# Redesigning a nanobody against an MGMT family protein

The target is an MGMT family protein from Corynebacterium.

Target sequence: MPVIEQVLDFVDRIPAGQVATYGEIGHAVGCSARQVGRIMRDHGHQTNWWRVVRADGTSTVAEKARPHWITDGLPLTEKGVDLRRI

Starting nanobody, numbered sequentially along the chain: QVQLVESGGGLVQPGGSLRLSCAASGRPVFSDSNYKIAWFRQAPGQGLEAVATIVNKNGNIYYADSVKGRFTISRDNSKNTLYLQMNSLRAEDTAVYYCAALSTSSIDDTYWGQGTLVTVSS

Backbone model:
């Protein structure tokens, strides 16, 4: 399976109440965090995209993601998802 | 273009009931599998809370613990309308209630109503 499809499949399998970092996805599918970021930007909009965050729980699209984080029941900070409380 | 308009808010005594409605115009977002549809609320000085959610793709429904057993989300797809039945109301339910359609297939397609005020007071 091409790496793009592996990343998108991984992201779509993240359940409500969970998130993954770009680095965690990269480690799982065998590519870099930067490659995961590129794939998500170019191809990720039809996946559970709000469940992918930076290592500190922030997101470049945090404003658009926040309603989804709230409906997912994720613990939040002012800047993003509180990874210490998942 | 999608517009959401809430109605049904007002003043009610503790223990009372209200039914909120949210009419959508434009696209049929409440039956579209690419959306998650929800009622949010915001009390004065508080953050936004998700009260009840339908994930359109699979029909799963989620409620905040604070409203389980008292509130029911539902929809009428022929009228493109979302509902929130609120029973056994308490003072802490006082808030502005918003309906929303949150795209799960695009980052930019999020739609919000203007809000309707619910006041629960003796």

All structures and outcomes here come from comparing computed predictions, not from measurements.

## Asparagine 56 to glycine, asparagine 58 to aspartate

What do these two replacements in the binder's CDR2 do? Computed binding stays about the same. Neither position makes steady contact with the target before or after, which probably explains the indifference. The starting design remains the running best.

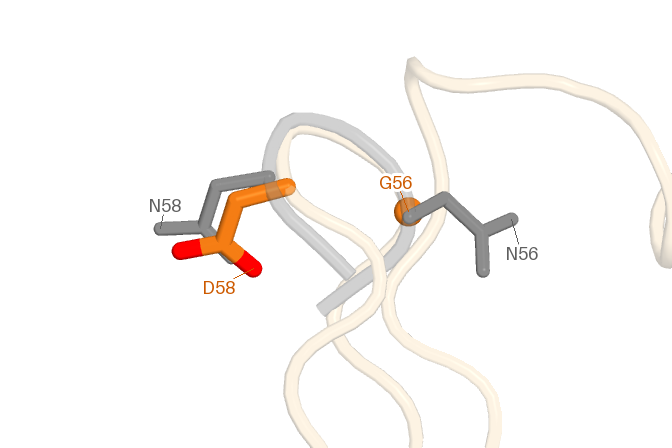
Asparagine 56 to glycine and asparagine 58 to aspartate, with old side chains gray, new ones orange and no target residue (blue in other close-ups) near enough to draw. Only one of the repeated predictions is pictured each time, with dashes for its possible hydrogen bonds; a bond that most other predictions lack is treated as absent in the text.

## Alanine 38 to arginine, aspartate 108 to alanine

How does this pair, in CDR1 and CDR3, fare? Computed binding goes down sharply. Binder Ala38 only grazes target Thr71, as Asp108 does target Lys64, and the variant cannot be placed reliably. Arginine may be too bulky here, but the step does not separate the two replacements.

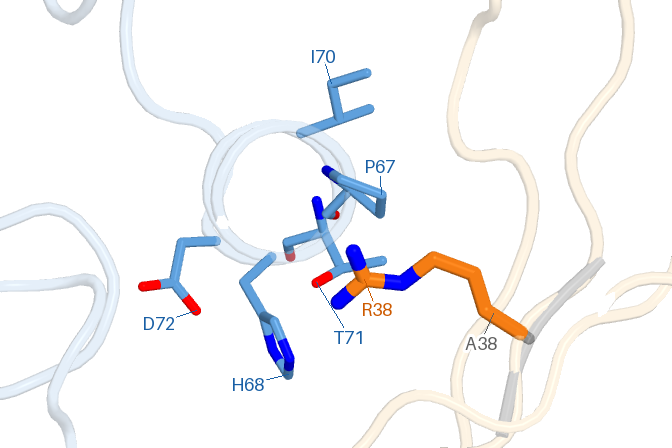
Alanine 38 to arginine, overlaid on the earlier pose, with target Pro67, His68, Ile70, Thr71 and Asp72.

## Lysine 36 to asparagine, isoleucine 107 to proline

What if CDR1 loses a charge while CDR3 gains a proline? Computed binding goes down steeply, leaving no dependable pose. Binder Lys36 hydrogen-bonds to target His68 and Thr71 and forms a salt bridge with Asp72, while binder Ile107 rests against target His45, Trp49, Val61 and Lys64. Disturbing either set could be responsible.

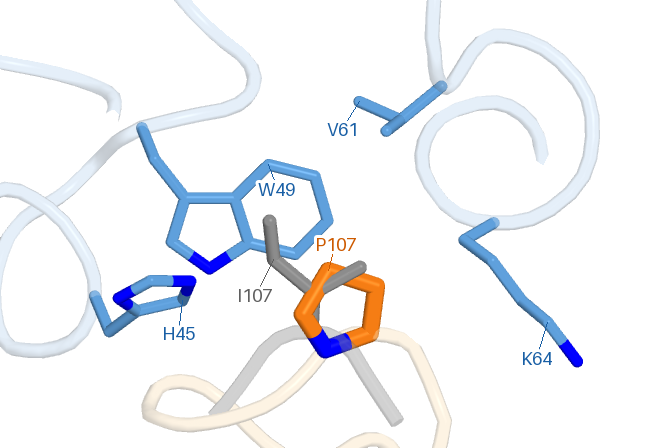
Isoleucine 107 to proline, with target His45, Trp49, Val61 and Lys64.

## Leucine 102 to aspartate

What does an acid do at this CDR3 position? Computed binding goes far down, and the binder's placement becomes uncertain. Its Leu102 lies against target Pro67, a nonpolar surface that probably cannot compensate a charged group for losing its surrounding water.

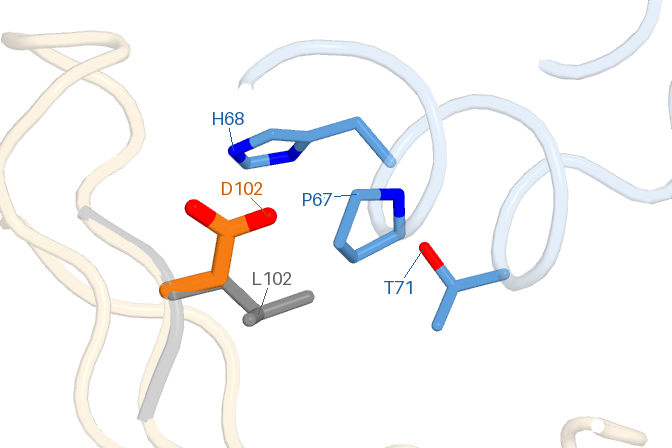
Leucine 102 to aspartate, overlaid on the earlier pose, with target Pro67, His68 and Thr71.

## Threonine 104 to isoleucine, aspartate 108 to glutamate

What comes of enlarging two CDR3 side chains? Computed binding goes up, and this becomes the running best. Binder Ile104 keeps threonine's contact with target Trp50 and adds a backbone hydrogen bond to Trp49. Binder Glu108 makes one to target Lys64, which aspartate only brushes.

Nearby, binder Ser106 gains hydrogen bonds to target His45 and Lys64 and contact with Trp49. The salt bridge from binder Lys36 and some packing by Thr53 and Ile107 are lost. The loop seems to settle differently, though neither replacement can take sole credit.

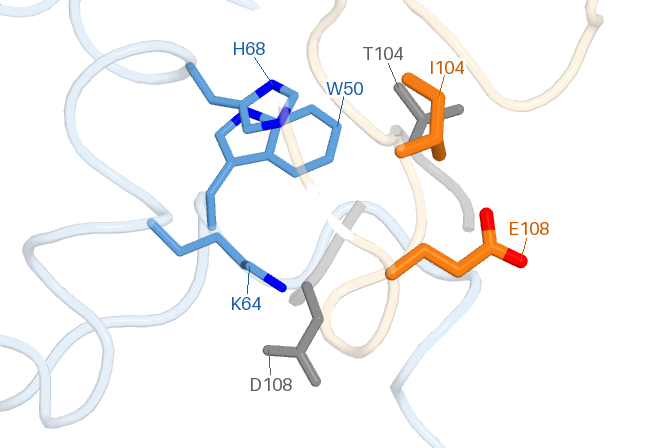
Threonine 104 to isoleucine and aspartate 108 to glutamate, with target Trp50, Lys64 and His68.

## Isoleucine 104 to threonine, serine 105 to threonine

What happens with threonine at both these CDR3 positions? Computed binding goes down. Binder Thr105 meets target Gln46, and the salt bridge and packing just lost return. However, binder residue 104 loses its backbone bond to target Trp49, and binder Ser106 lets go of target His45 and Trp49. This suggests that these loop contacts outweigh the salt bridge.

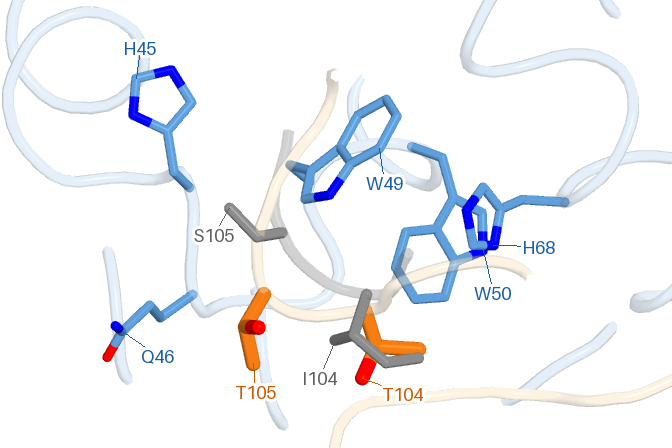
Isoleucine 104 to threonine and serine 105 to threonine, with target His45, Gln46, Trp49, Trp50 and His68.

## Leucine 102 to tryptophan

How does the largest aromatic side chain fare here? Computed binding holds about level, so leucine stays. Tryptophan reaches beyond target Pro67 to His68 and Thr71, but binder Lys36 loses its hydrogen bonds to the latter two, and binder Ala50 parts from target Thr71. Gains and losses may cancel.

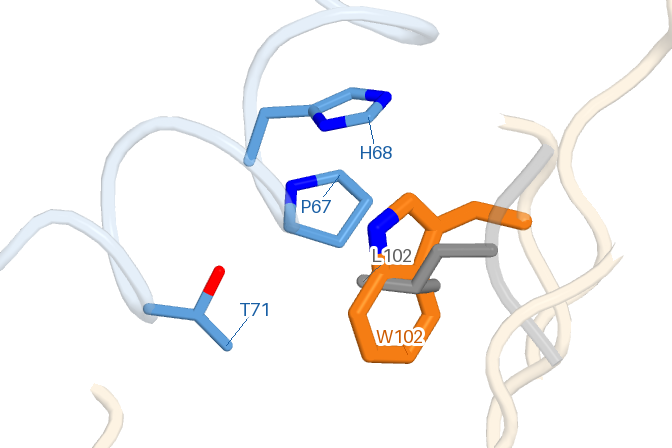
Leucine 102 to tryptophan, with target Pro67, His68 and Thr71.

## Isoleucine 104 to proline, isoleucine 107 to proline

What do two prolines do to CDR3? Computed binding goes down heavily, and no reliable pose emerges. In the running best, Ile104 bonds through the backbone to target Trp49, and Ile107 touches target His45. Proline restricts the backbone and lacks an amide hydrogen, so either replacement could distort the loop.

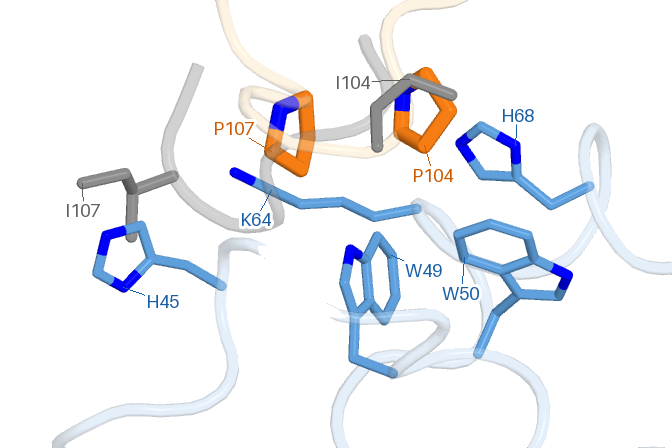
Isoleucine 104 to proline and isoleucine 107 to proline, with target His45, Trp49, Trp50, Lys64 and His68.

## Isoleucine 107 to threonine

Does a smaller, polar side chain matter here? Computed binding is essentially unchanged. Both residues lie against target His45, and the running best keeps isoleucine.

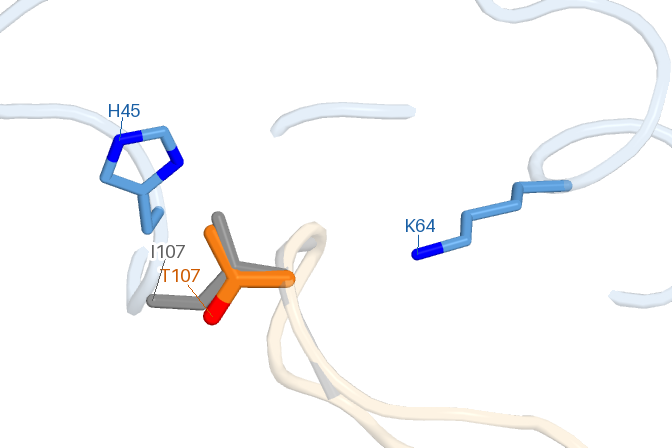
Isoleucine 107 to threonine, with target His45 and Lys64.

## Leucine 102 to phenylalanine

What about a single aromatic ring? Computed binding goes up, and Phe102 joins the running best. Like tryptophan, it extends leucine's contact with target Pro67 to His68 and Thr71. Hydrogen bonds from binder Lys36 to target Thr71 and from binder Glu108 to target Lys64 drop out, but binder Ala50 keeps its contact. The smaller ring plausibly covers the patch with less crowding than tryptophan.

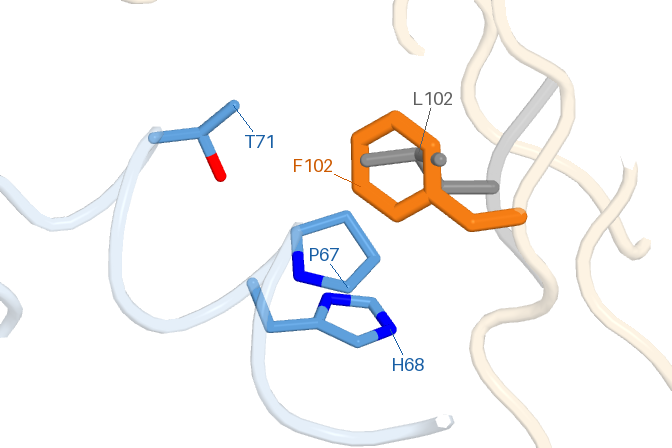
Leucine 102 to phenylalanine, with target Pro67, His68 and Thr71.

## Isoleucine 107 to threonine, alongside Phe102

How does this replacement behave in the new running best? Computed binding goes up, and Thr107 is carried forward. Either side chain touches target His45, so the contacts explain neither the gain nor the difference from the earlier step.

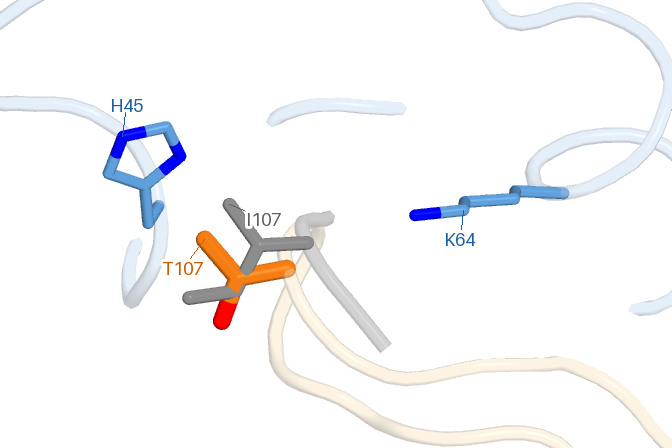
Isoleucine 107 to threonine, with target His45 and Lys64.

## Serine 105 to arginine, threonine 107 to valine

What follows from replacing these two hydroxyl-bearing CDR3 residues? Computed binding goes down. Binder residue 105 still only skims target His45, Gln46 and Trp49, and valine meets His45 as threonine does. Valine has threonine's shape without its hydroxyl, so polarity may matter, though this step alone cannot show it.

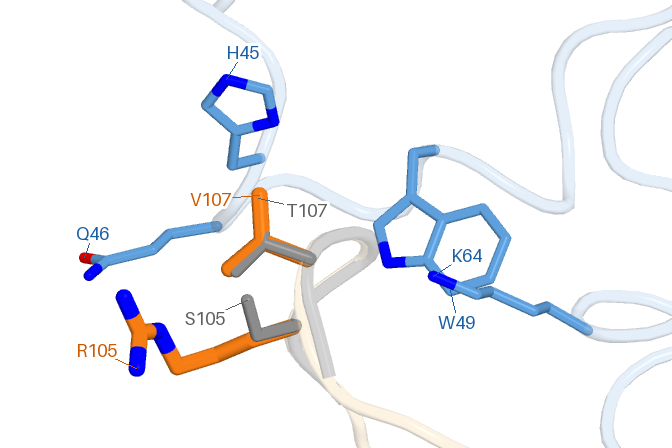
Serine 105 to arginine and threonine 107 to valine, with target His45, Gln46, Trp49 and Lys64.

## Lysine 36 to phenylalanine

What does an aromatic ring do in CDR1? Computed binding goes down sharply. Binder Lys36 lies against target His68, whereas Phe36 meets target Glu63 and Arg66 in a different pose. The original arrangement may have room for a flexible, polar-tipped chain but not a rigid ring.

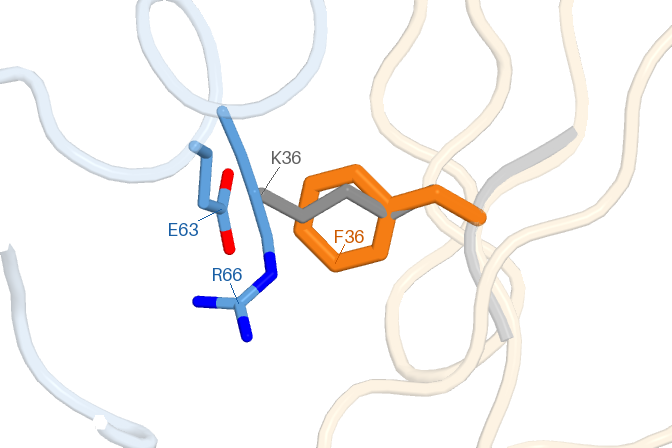
Lysine 36 to phenylalanine, the old binder overlaid on the new pose, with target Glu63 and Arg66.

## Glutamate 108 to tyrosine

And a ring in place of this CDR3 acid? Computed binding goes down. In the running best, Glu108 again has its backbone hydrogen bond to target Lys64, while tyrosine hardly reaches that residue. The ring may shift the backbone, and losing a negative charge near lysine could also cost something.

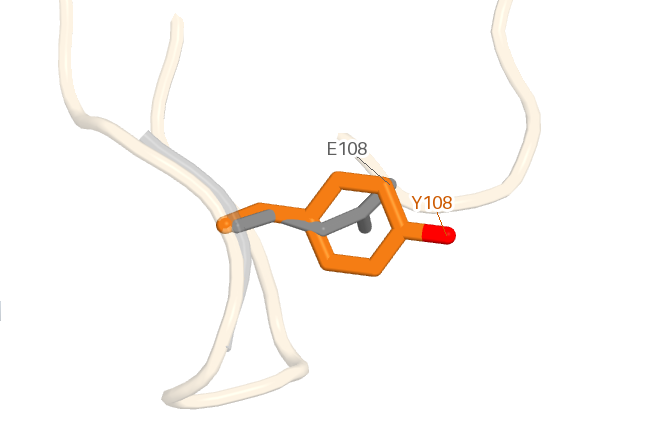
Glutamate 108 to tyrosine, with no target residue near enough to draw.

## Serine 106 to methionine

How does a long, nonpolar side chain fare in mid-CDR3? Computed binding barely moves, so serine stays. Methionine keeps the backbone bonds to target His45 and Lys64 and the contact with Trp49. It exchanges serine's other hydrogen bond to His45 for packing against target His45 and Val61, apparently an even trade.

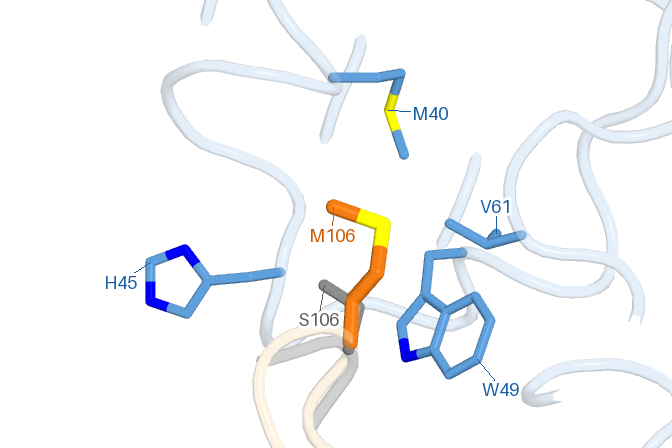
Serine 106 to methionine, with target Met40, His45, Trp49 and Val61.

## Threonine 107 to asparagine

What does an amide do at this position? Computed binding stays level, and threonine is retained. Asparagine keeps the contact with target His45 and adds a hydrogen bond to it, which perhaps only replaces one made with water.

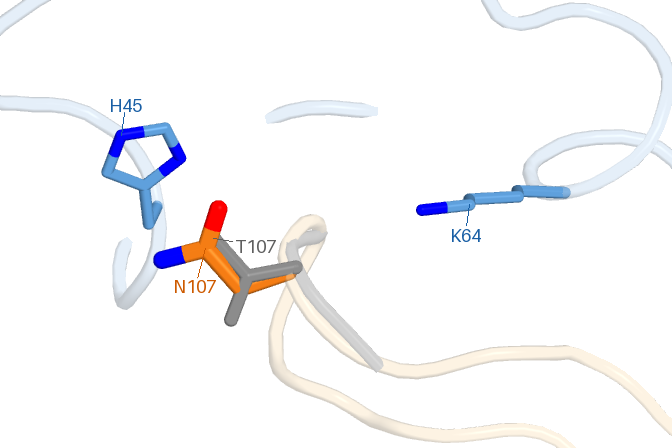
Threonine 107 to asparagine, with target His45 and Lys64.

## Serine 105 to arginine

What does this replacement do by itself? Computed binding is about the same, although arginine settles against target Gln46, which serine only brushes. Serine stays. The result points to valine, alone or in combination, as the likely cause of the earlier paired loss.

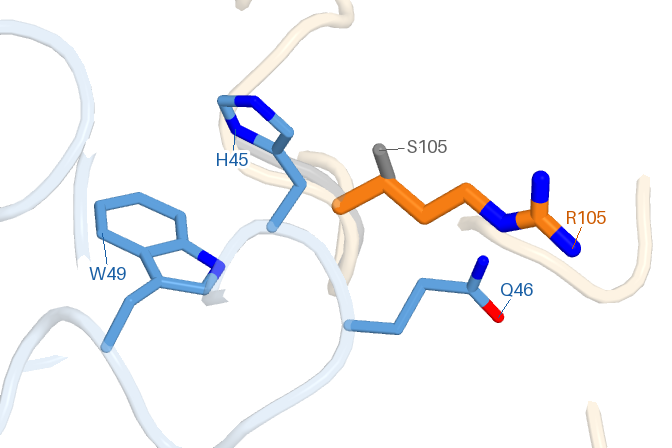
Serine 105 to arginine, with target His45, Gln46 and Trp49.

## Serine 106 to histidine

How does a polar ring fare in mid-CDR3? Computed binding goes down steeply. Histidine touches target His45 and Trp49 and keeps the backbone bond to Lys64, but loses serine's hydrogen bonding to His45, including the backbone-to-backbone link. Flexible methionine preserves that link and is tolerated, so its loss is the likely cause.

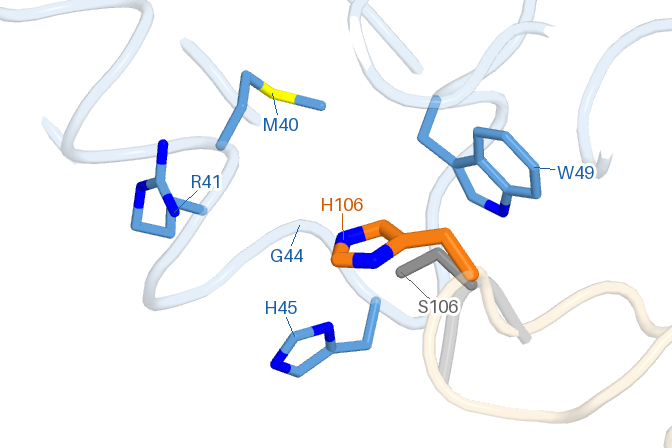
Serine 106 to histidine, with target Met40, Arg41, Gly44, His45 and Trp49.

## The overall best design

The best design carries leucine 102 to phenylalanine, threonine 104 to isoleucine, isoleucine 107 to threonine and aspartate 108 to glutamate, all in CDR3. Its computed binding is far above the starting design's, and its interface is predicted with confidence.

Final sequence: QVQLVESGGGLVQPGGSLRLSCAASGRPVFSDSNYKIAWFRQAPGQGLEAVATIVNKNGNIYYADSVKGRFTISRDNSKNTLYLQMNSLRAEDTAVYYCAAFSISSTEDTYWGQGTLVTVSS

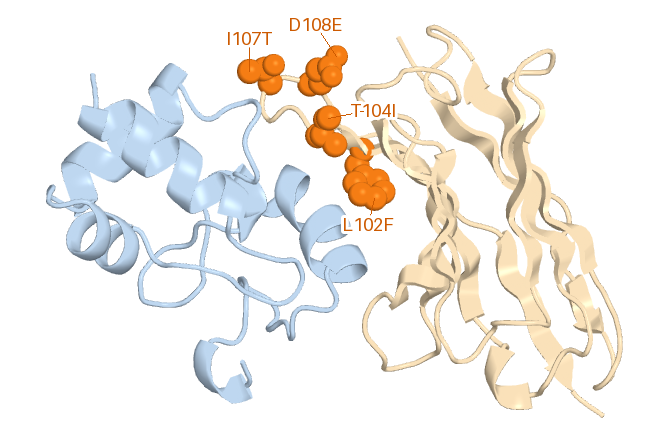
The whole final complex, target pale blue and binder pale orange, with side chains that differ from the start as orange spheres.

## What does this target want from a binder?

The predictions favor nonpolar cover for the target helix bearing Pro67, His68, Ile70 and Thr71. The binder's framework residues Phe40, Leu48, Ala50 and Trp112 supply it together with position 102, where phenylalanine does best of those tried. Binder position 36, against target His68, is best left as lysine.

They also favor a CDR3 that makes backbone hydrogen bonds to target His45, Trp49 and Lys64, through binder Ile104, Ser106 and Glu108. Binder position 106 accepts serine or methionine, and with Phe102 present, 107 prefers a small polar residue, threonine or asparagine. The replacements at 56 and 58, and arginine alone at 105, make little difference.

In the binder, the predictions disfavor aspartate at 102 and the rings tried at 36, 106 and 108. Prolines at 104 and 107, valine at 107 and arginine at 38 also look risky, although each appears only in paired replacements.